Student: The target is D-alanyl-D-alanine dipeptidase from the Terrabacteria group: MILLSDKRIQEVKCIDNKERILSLRNKHEKILIDETRNQISSKSDLFCYARESVINKLIKATDYLPYGYKFLIKEAYRPLSRQKKSFEEAFEEYKKQYPMKNDNEIYDLTCQYVAPVKVAGHPTGGAIDITLLKDGIEVNMGTEFNDIPIEPENLTYLYSTYISNKVKENRKILISCMENVGFENYPTEWWHWSYGDCYFAFLNNRDAFYGPVAENEI

The starting nanobody is: EVQLVESGGGLVQPGGSLTLSCAASGFTVSDYYTAWYRQAPGKKRELVAGIYKNGYLYYMDSVKGRFTISRDNAKNSVYLQMNSLRAEDTAVYYCATLYSLGGGSGGRIPIWLWGQGTLVTVSS

Tutor: Every structure and effect on binding here is computed rather than measured.

Student: Numbering each chain sequentially, what happens with Tyr58 to Asn, Pro110 to Trp and Ile111 to Thr in the binder?

Tutor: Tyr58, in CDR2, rests on the target's Pro152 and Glu153. In CDR3, Pro110 meets target Tyr94, Tyr113 and Ile148, and Ile111 meets Tyr94 and Gln97. Predicted affinity decreases sharply. No reliable pose emerges, and no single replacement can be blamed.

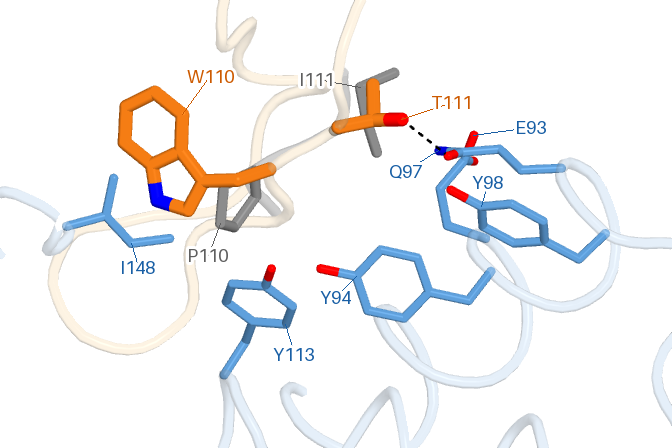
Pro110 to Trp and Ile111 to Thr, with old side chains gray, new ones orange, and target residues including Tyr94, Gln97 and Tyr113 blue. Each close-up shows one of several predicted models, with close polar atoms joined by dashes; the text counts only contacts that most of the models share.

Student: And Pro110 to Leu alone?

Tutor: Proline lies against target Tyr113 and Ile148, while its backbone hydrogen-bonds to Tyr94. Leucine is predicted to weaken binding greatly. The complex is too uncertain to show why, though proline's rigid ring may help shape the loop.

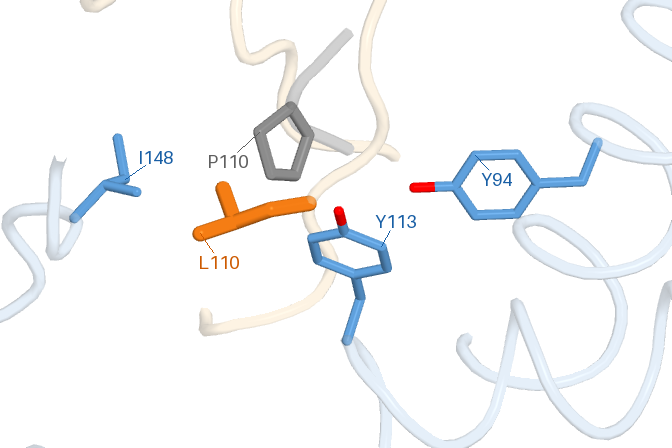
Pro110 to Leu beside target Tyr94, Tyr113 and Ile148.

Student: What about Tyr56 to Arg?

Tutor: This CDR2 tyrosine leans on Glu153 and Leu155 in a target loop. Predicted affinity increases greatly, and this becomes the working design. Arginine keeps the Leu155 contact, forms a salt bridge with Glu153 and hydrogen-bonds to the backbone of target Tyr162. Its long, positively tipped chain probably suits this mix of nonpolar and acidic surface. The gain comes despite binder Lys53 losing its salt bridge to target Glu144, and binder Ser105 its hydrogen bond to target Ser86.

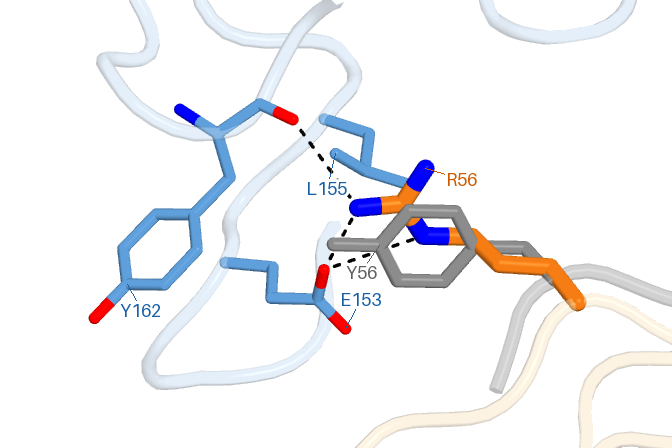
Tyr56 to Arg with target Glu153, Leu155 and Tyr162.

Student: With Arg56 in place, how does Pro110 to Trp fare?

Tutor: Proline still touches target Tyr94, Tyr113 and Ile148. The replacement is predicted to impair binding. Tryptophan keeps the backbone bond and the Ile148 contact but loses Tyr113, suggesting that a bigger ring fits less well.

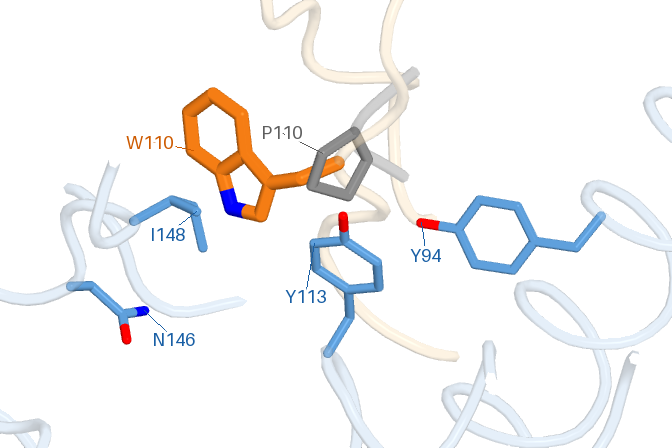
Pro110 to Trp near target Tyr94, Tyr113 and Ile148.

Student: What if Tyr33 to Trp, Tyr52 to Arg and Gly106 to Tyr come together?

Tutor: Tyr33, in CDR1, sits on target Ile150. Tyr52, in CDR2, covers Ile150, Glu153 and Leu155, hydrogen-bonding to Glu153. Gly106, in CDR3, grazes target Ser41 and Arg82. By the model, this design is far less likely to bind. Trp33 retains Ile150 and Tyr106 settles on target Arg82, Lys85 and Ser86, but Arg52 keeps only Leu155. Losses at position 52 may outweigh the additions, though that is not isolated.

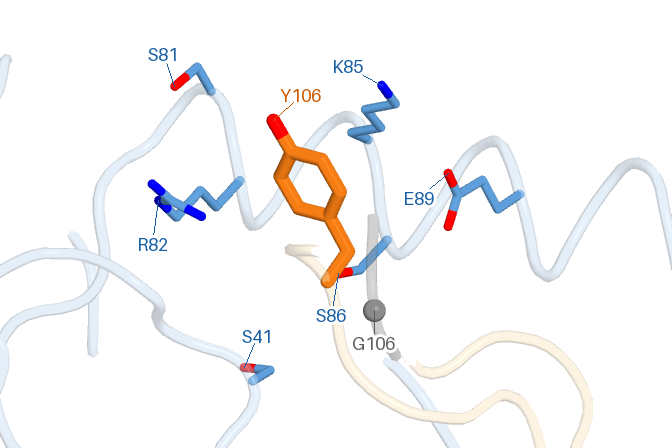
Gly106 to Tyr beside target Arg82, Lys85 and Ser86.

Student: How about Ser105 to His, Arg108 to Ser and Trp112 to Ile, all in CDR3?

Tutor: Ser105 hydrogen-bonds to Arg82 and Glu89 on a target helix and touches Lys85. Arg108 bonds to the backbone of target Asn146, and Trp112 brushes Ile150. Predicted affinity decreases. His105 moves to another target patch, including Gln39, Arg78 and Phe145, Ser108 loses the Asn146 bond, and Ile112 gains a backbone bond to target Gln97. The new contacts apparently do not repay those surrendered.

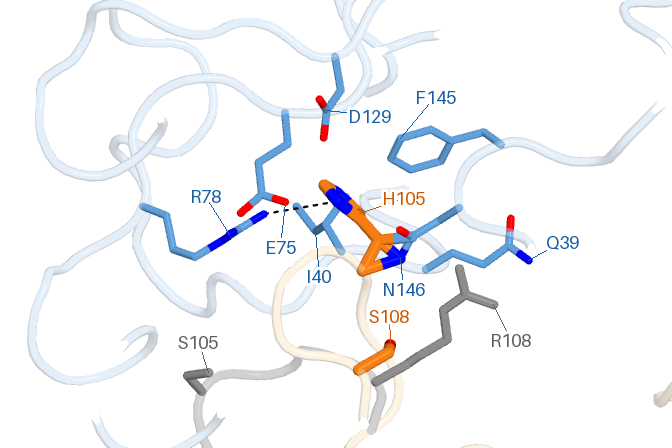
Ser105 to His and Arg108 to Ser near target Gln39, Arg78, Phe145 and Asn146, with the old binder overlaid on the new pose.

Student: What does Tyr33 to Leu do?

Tutor: It removes the aromatic ring lying on target Ile150, and is predicted to weaken binding severely. Leucine still reaches Ile150, now joined by binder Trp112, while binder Leu101 leaves target Glu93. These contacts hardly explain so large an effect; perhaps a broad ring supports the interface better.

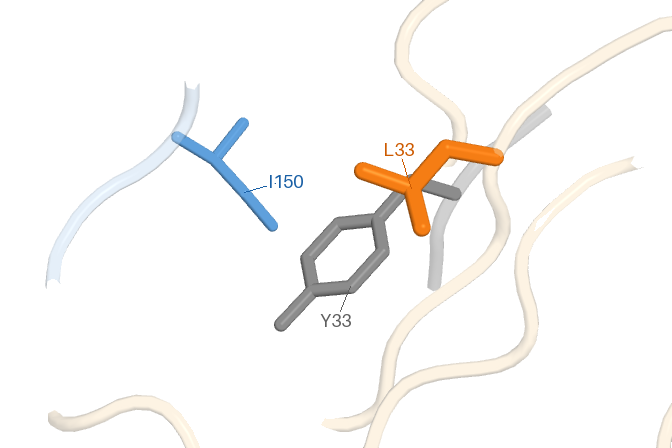
Tyr33 to Leu next to target Ile150.

Student: And Tyr33 to Leu with Gly104 to His and Ser105 to Tyr?

Tutor: Tyr33 covers target Ile150, the Gly104 backbone bonds to Glu89, and Ser105 bonds to Arg82 and Glu89. Predicted affinity decreases steeply against the working design. Leu33 and His104 preserve their positions' contacts, but Tyr105 only rests on target Lys85. Its lost hydrogen bonds may matter, although Leu33 alone is already very costly.

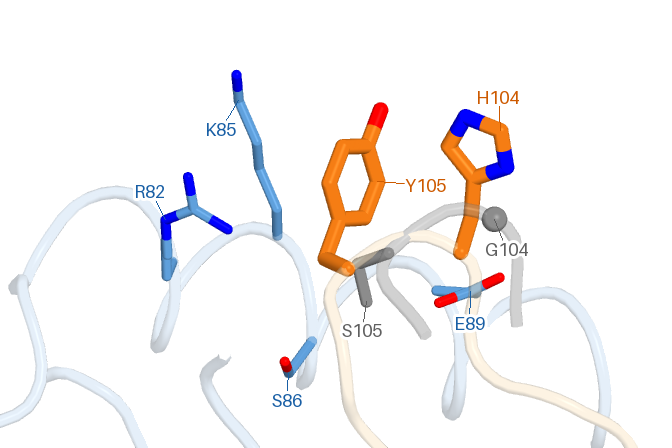
Ser105 to Tyr and Gly104 to His with target Arg82, Lys85 and Glu89.

Student: What comes of Tyr33 to Arg, Leu101 to Pro and Ile109 to His?

Tutor: Besides Tyr33 on Ile150, this alters CDR3 where it meets the target helix: Leu101 on Glu93, and Ile109 on Glu89, Ala90, Glu93 and Tyr94. The model finds binding much less likely. Disrupted nonpolar packing is plausible, but there is no dependable pose to confirm it.

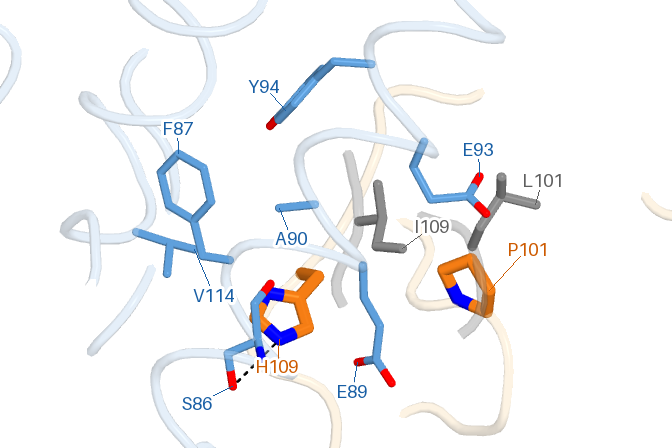
Ile109 to His and Leu101 to Pro near target Ala90, Glu93 and Tyr94.

Student: How does Pro110 to Met compare with the working design?

Tutor: A flexible chain replaces the ring against target Tyr113 and Ile148, and predicted affinity decreases. Like tryptophan, methionine holds Ile148 and the backbone bond to Tyr94 but misses Tyr113. Being hydrophobic seems insufficient here.

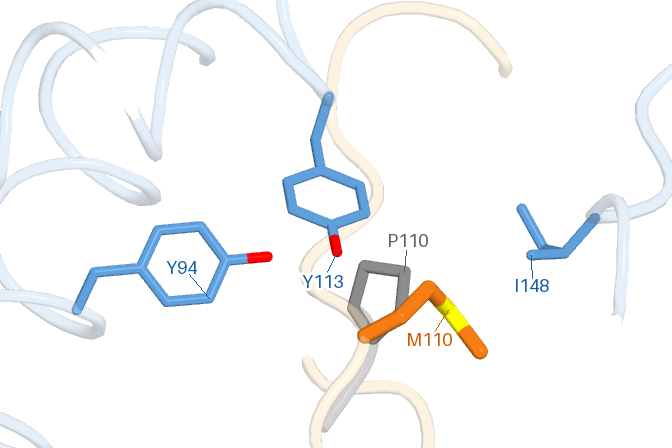
Pro110 to Met among target Tyr94, Tyr113 and Ile148.

Student: And Tyr52 to Asn?

Tutor: Tyrosine spans target Ile150, Glu153 and Leu155, with a hydrogen bond to Glu153. Asparagine is predicted to impair binding greatly. The binder cannot be placed with confidence; presumably a short amide lacks the ring's reach and surface.

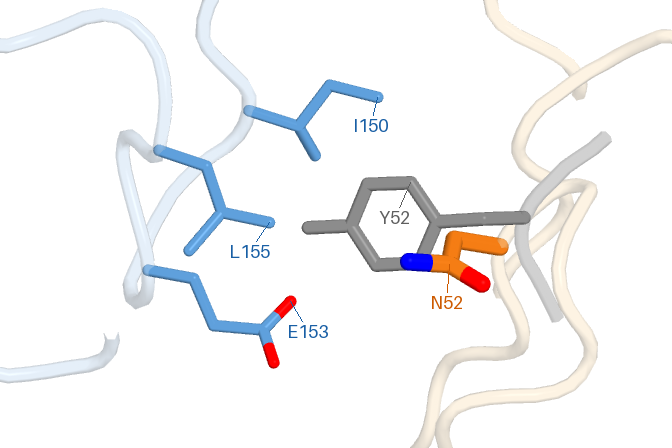
Tyr52 to Asn beside target Ile150, Glu153 and Leu155.

Student: Suppose Tyr52 to Asn comes with Leu98 to Ile and Ile111 to Leu?

Tutor: Tyr52 has those same partners, while in CDR3 Leu98 touches target Ile148 and Ile150, and Ile111 touches Gln97. Predicted affinity again decreases sharply, with no trustworthy pose. The conservative replacements fail to rescue Asn52, and their own effects remain unknown.

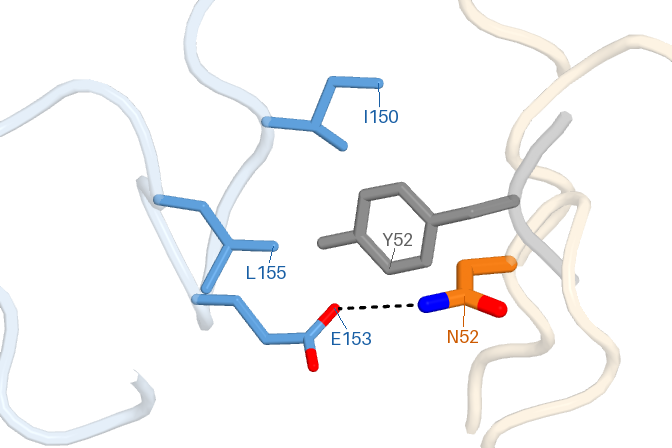
Tyr52 to Asn in the combined design, with target Ile150, Glu153 and Leu155.

Student: What about Pro110 to Gln?

Tutor: Proline's packing partners, target Tyr113 and Ile148, are largely nonpolar. Glutamine is predicted to weaken binding greatly. Ile148 and the Tyr94 bond remain, but Tyr113 is lost, the binder shifts, and its Arg108 bonds to the backbone of target Gln39. Since leucine also does very poorly, losing proline's shape is a likelier common cause than polarity.

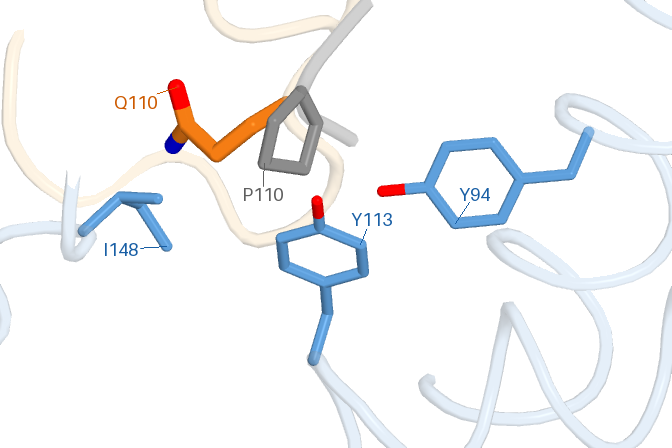
Pro110 to Gln with target Tyr94, Tyr113 and Ile148.

Student: What follows from Thr34 to Ser, Ser100 to Leu and Gly107 to Leu?

Tutor: Thr34 in CDR1 and Ser100 in CDR3 have no lasting target contact, and Gly107 only skims target Ser41. The combination is predicted to improve binding, so all three join Arg56 in the working design. Ser34 stays out of contact, Leu100 brushes target Ile148, and Leu107 nestles against target Ser86 and Val114. That added packing could explain the gain, but no design separates the three.

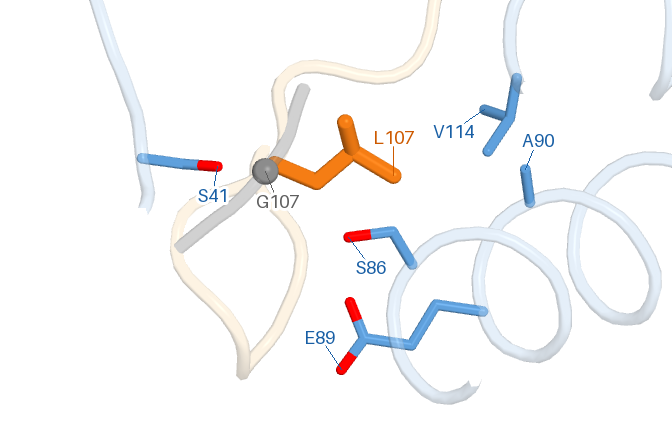
Gly107 to Leu near target Ser41, Ser86 and Val114.

Student: From there, what of Tyr33 to Val, Leu101 to Arg and Ser105 to Ile?

Tutor: Tyr33 meets target Ile150, Leu101 meets Glu93, and Ser105 bonds to Arg82 and Glu89 through both backbone and side chain. This design is far less likely to bind, by the model. The binder changes position. Val33 still touches Ile150 and Arg101 gains a salt bridge to Glu93, but Ile105 lies on target Lys85 and Ser86 without serine's hydrogen bonds. Losing those bonds and the aromatic ring may outweigh the new charge pair.

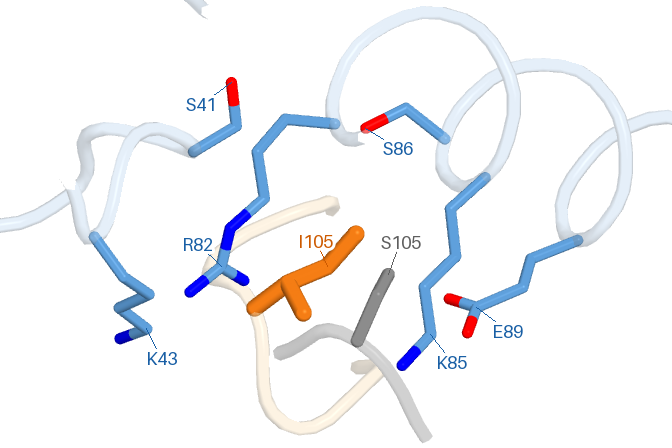
Ser105 to Ile beside target Arg82, Lys85, Ser86 and Glu89.

Student: And Tyr58 to Phe?

Tutor: Tyr58 lies against target Pro152 and Glu153. Predicted affinity is essentially unchanged, so the working design keeps tyrosine. Phenylalanine holds both contacts and adds target Tyr162, suggesting that the hydroxyl is dispensable.

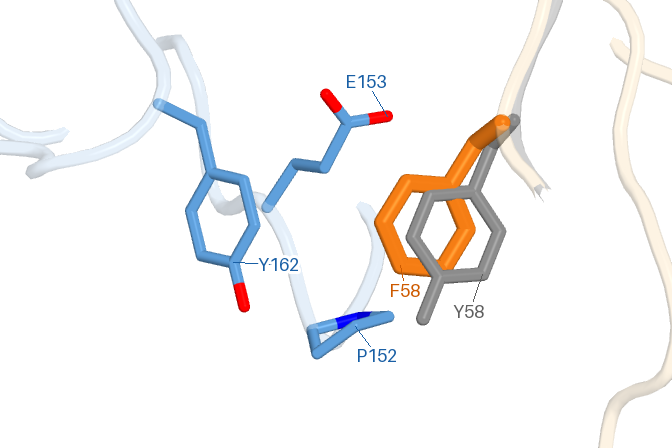
Tyr58 to Phe with target Pro152, Glu153 and Tyr162.

Student: What happens with Tyr52 to Ala?

Tutor: The ring across target Ile150, Glu153 and Leu155 gives way to a methyl group. Predicted affinity decreases greatly. Alanine makes no persistent contact, binder Arg56 loses its packing against Leu155, and binder Tyr58 loses Glu153. Tyr52 therefore probably helps seat its CDR2 neighbours too.

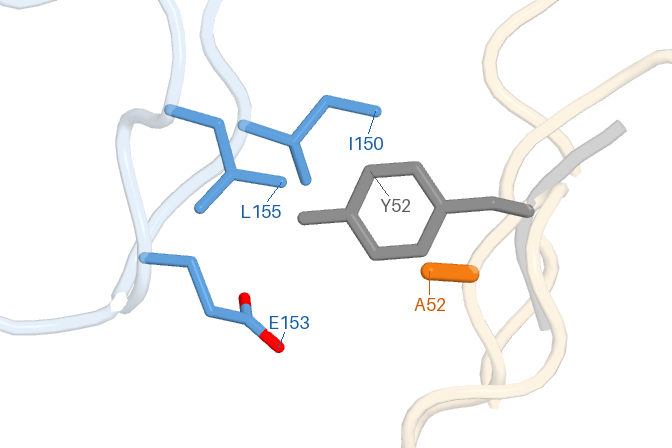
Tyr52 to Ala near target Ile150, Glu153 and Leu155.

Student: Which design comes out best overall?

Tutor: The one carrying Thr34 to Ser, Tyr56 to Arg, Ser100 to Leu and Gly107 to Leu. Its interface is confidently modelled, and its predicted affinity is far above the start's. Its sequence is: EVQLVESGGGLVQPGGSLTLSCAASGFTVSDYYSAWYRQAPGKKRELVAGIYKNGRLYYMDSVKGRFTISRDNAKNSVYLQMNSLRAEDTAVYYCATLYLLGGGSGLRIPIWLWGQGTLVTVSS

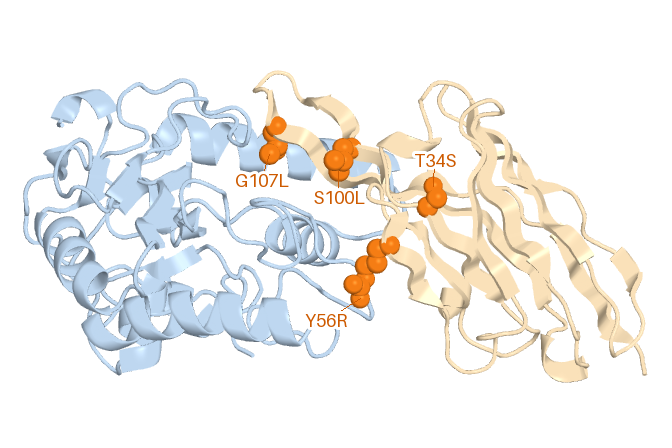
The whole final complex, with the target pale blue, the binder pale orange and side chains that differ from the start as orange spheres.

Student: So what does this target want from a binder?

Tutor: Along the target loop from Ile148 to Leu155, the predictions favor binder tyrosines at 33 and 52, arginine at 56 to pair with Glu153, and either tyrosine or phenylalanine at 58. In CDR3 they favor proline at 110 against target Tyr113 and Ile148. On the weaker evidence of combined replacements, they also favor a small hydrogen-bonding serine at 105 facing target Arg82 and Glu89, leucine at 107, and the existing nonpolar side chains at 98, 101, 109 and 111. They argue against shrinking Tyr33 or Tyr52, replacing Pro110, or trading Ser105's hydrogen bonds for bulk.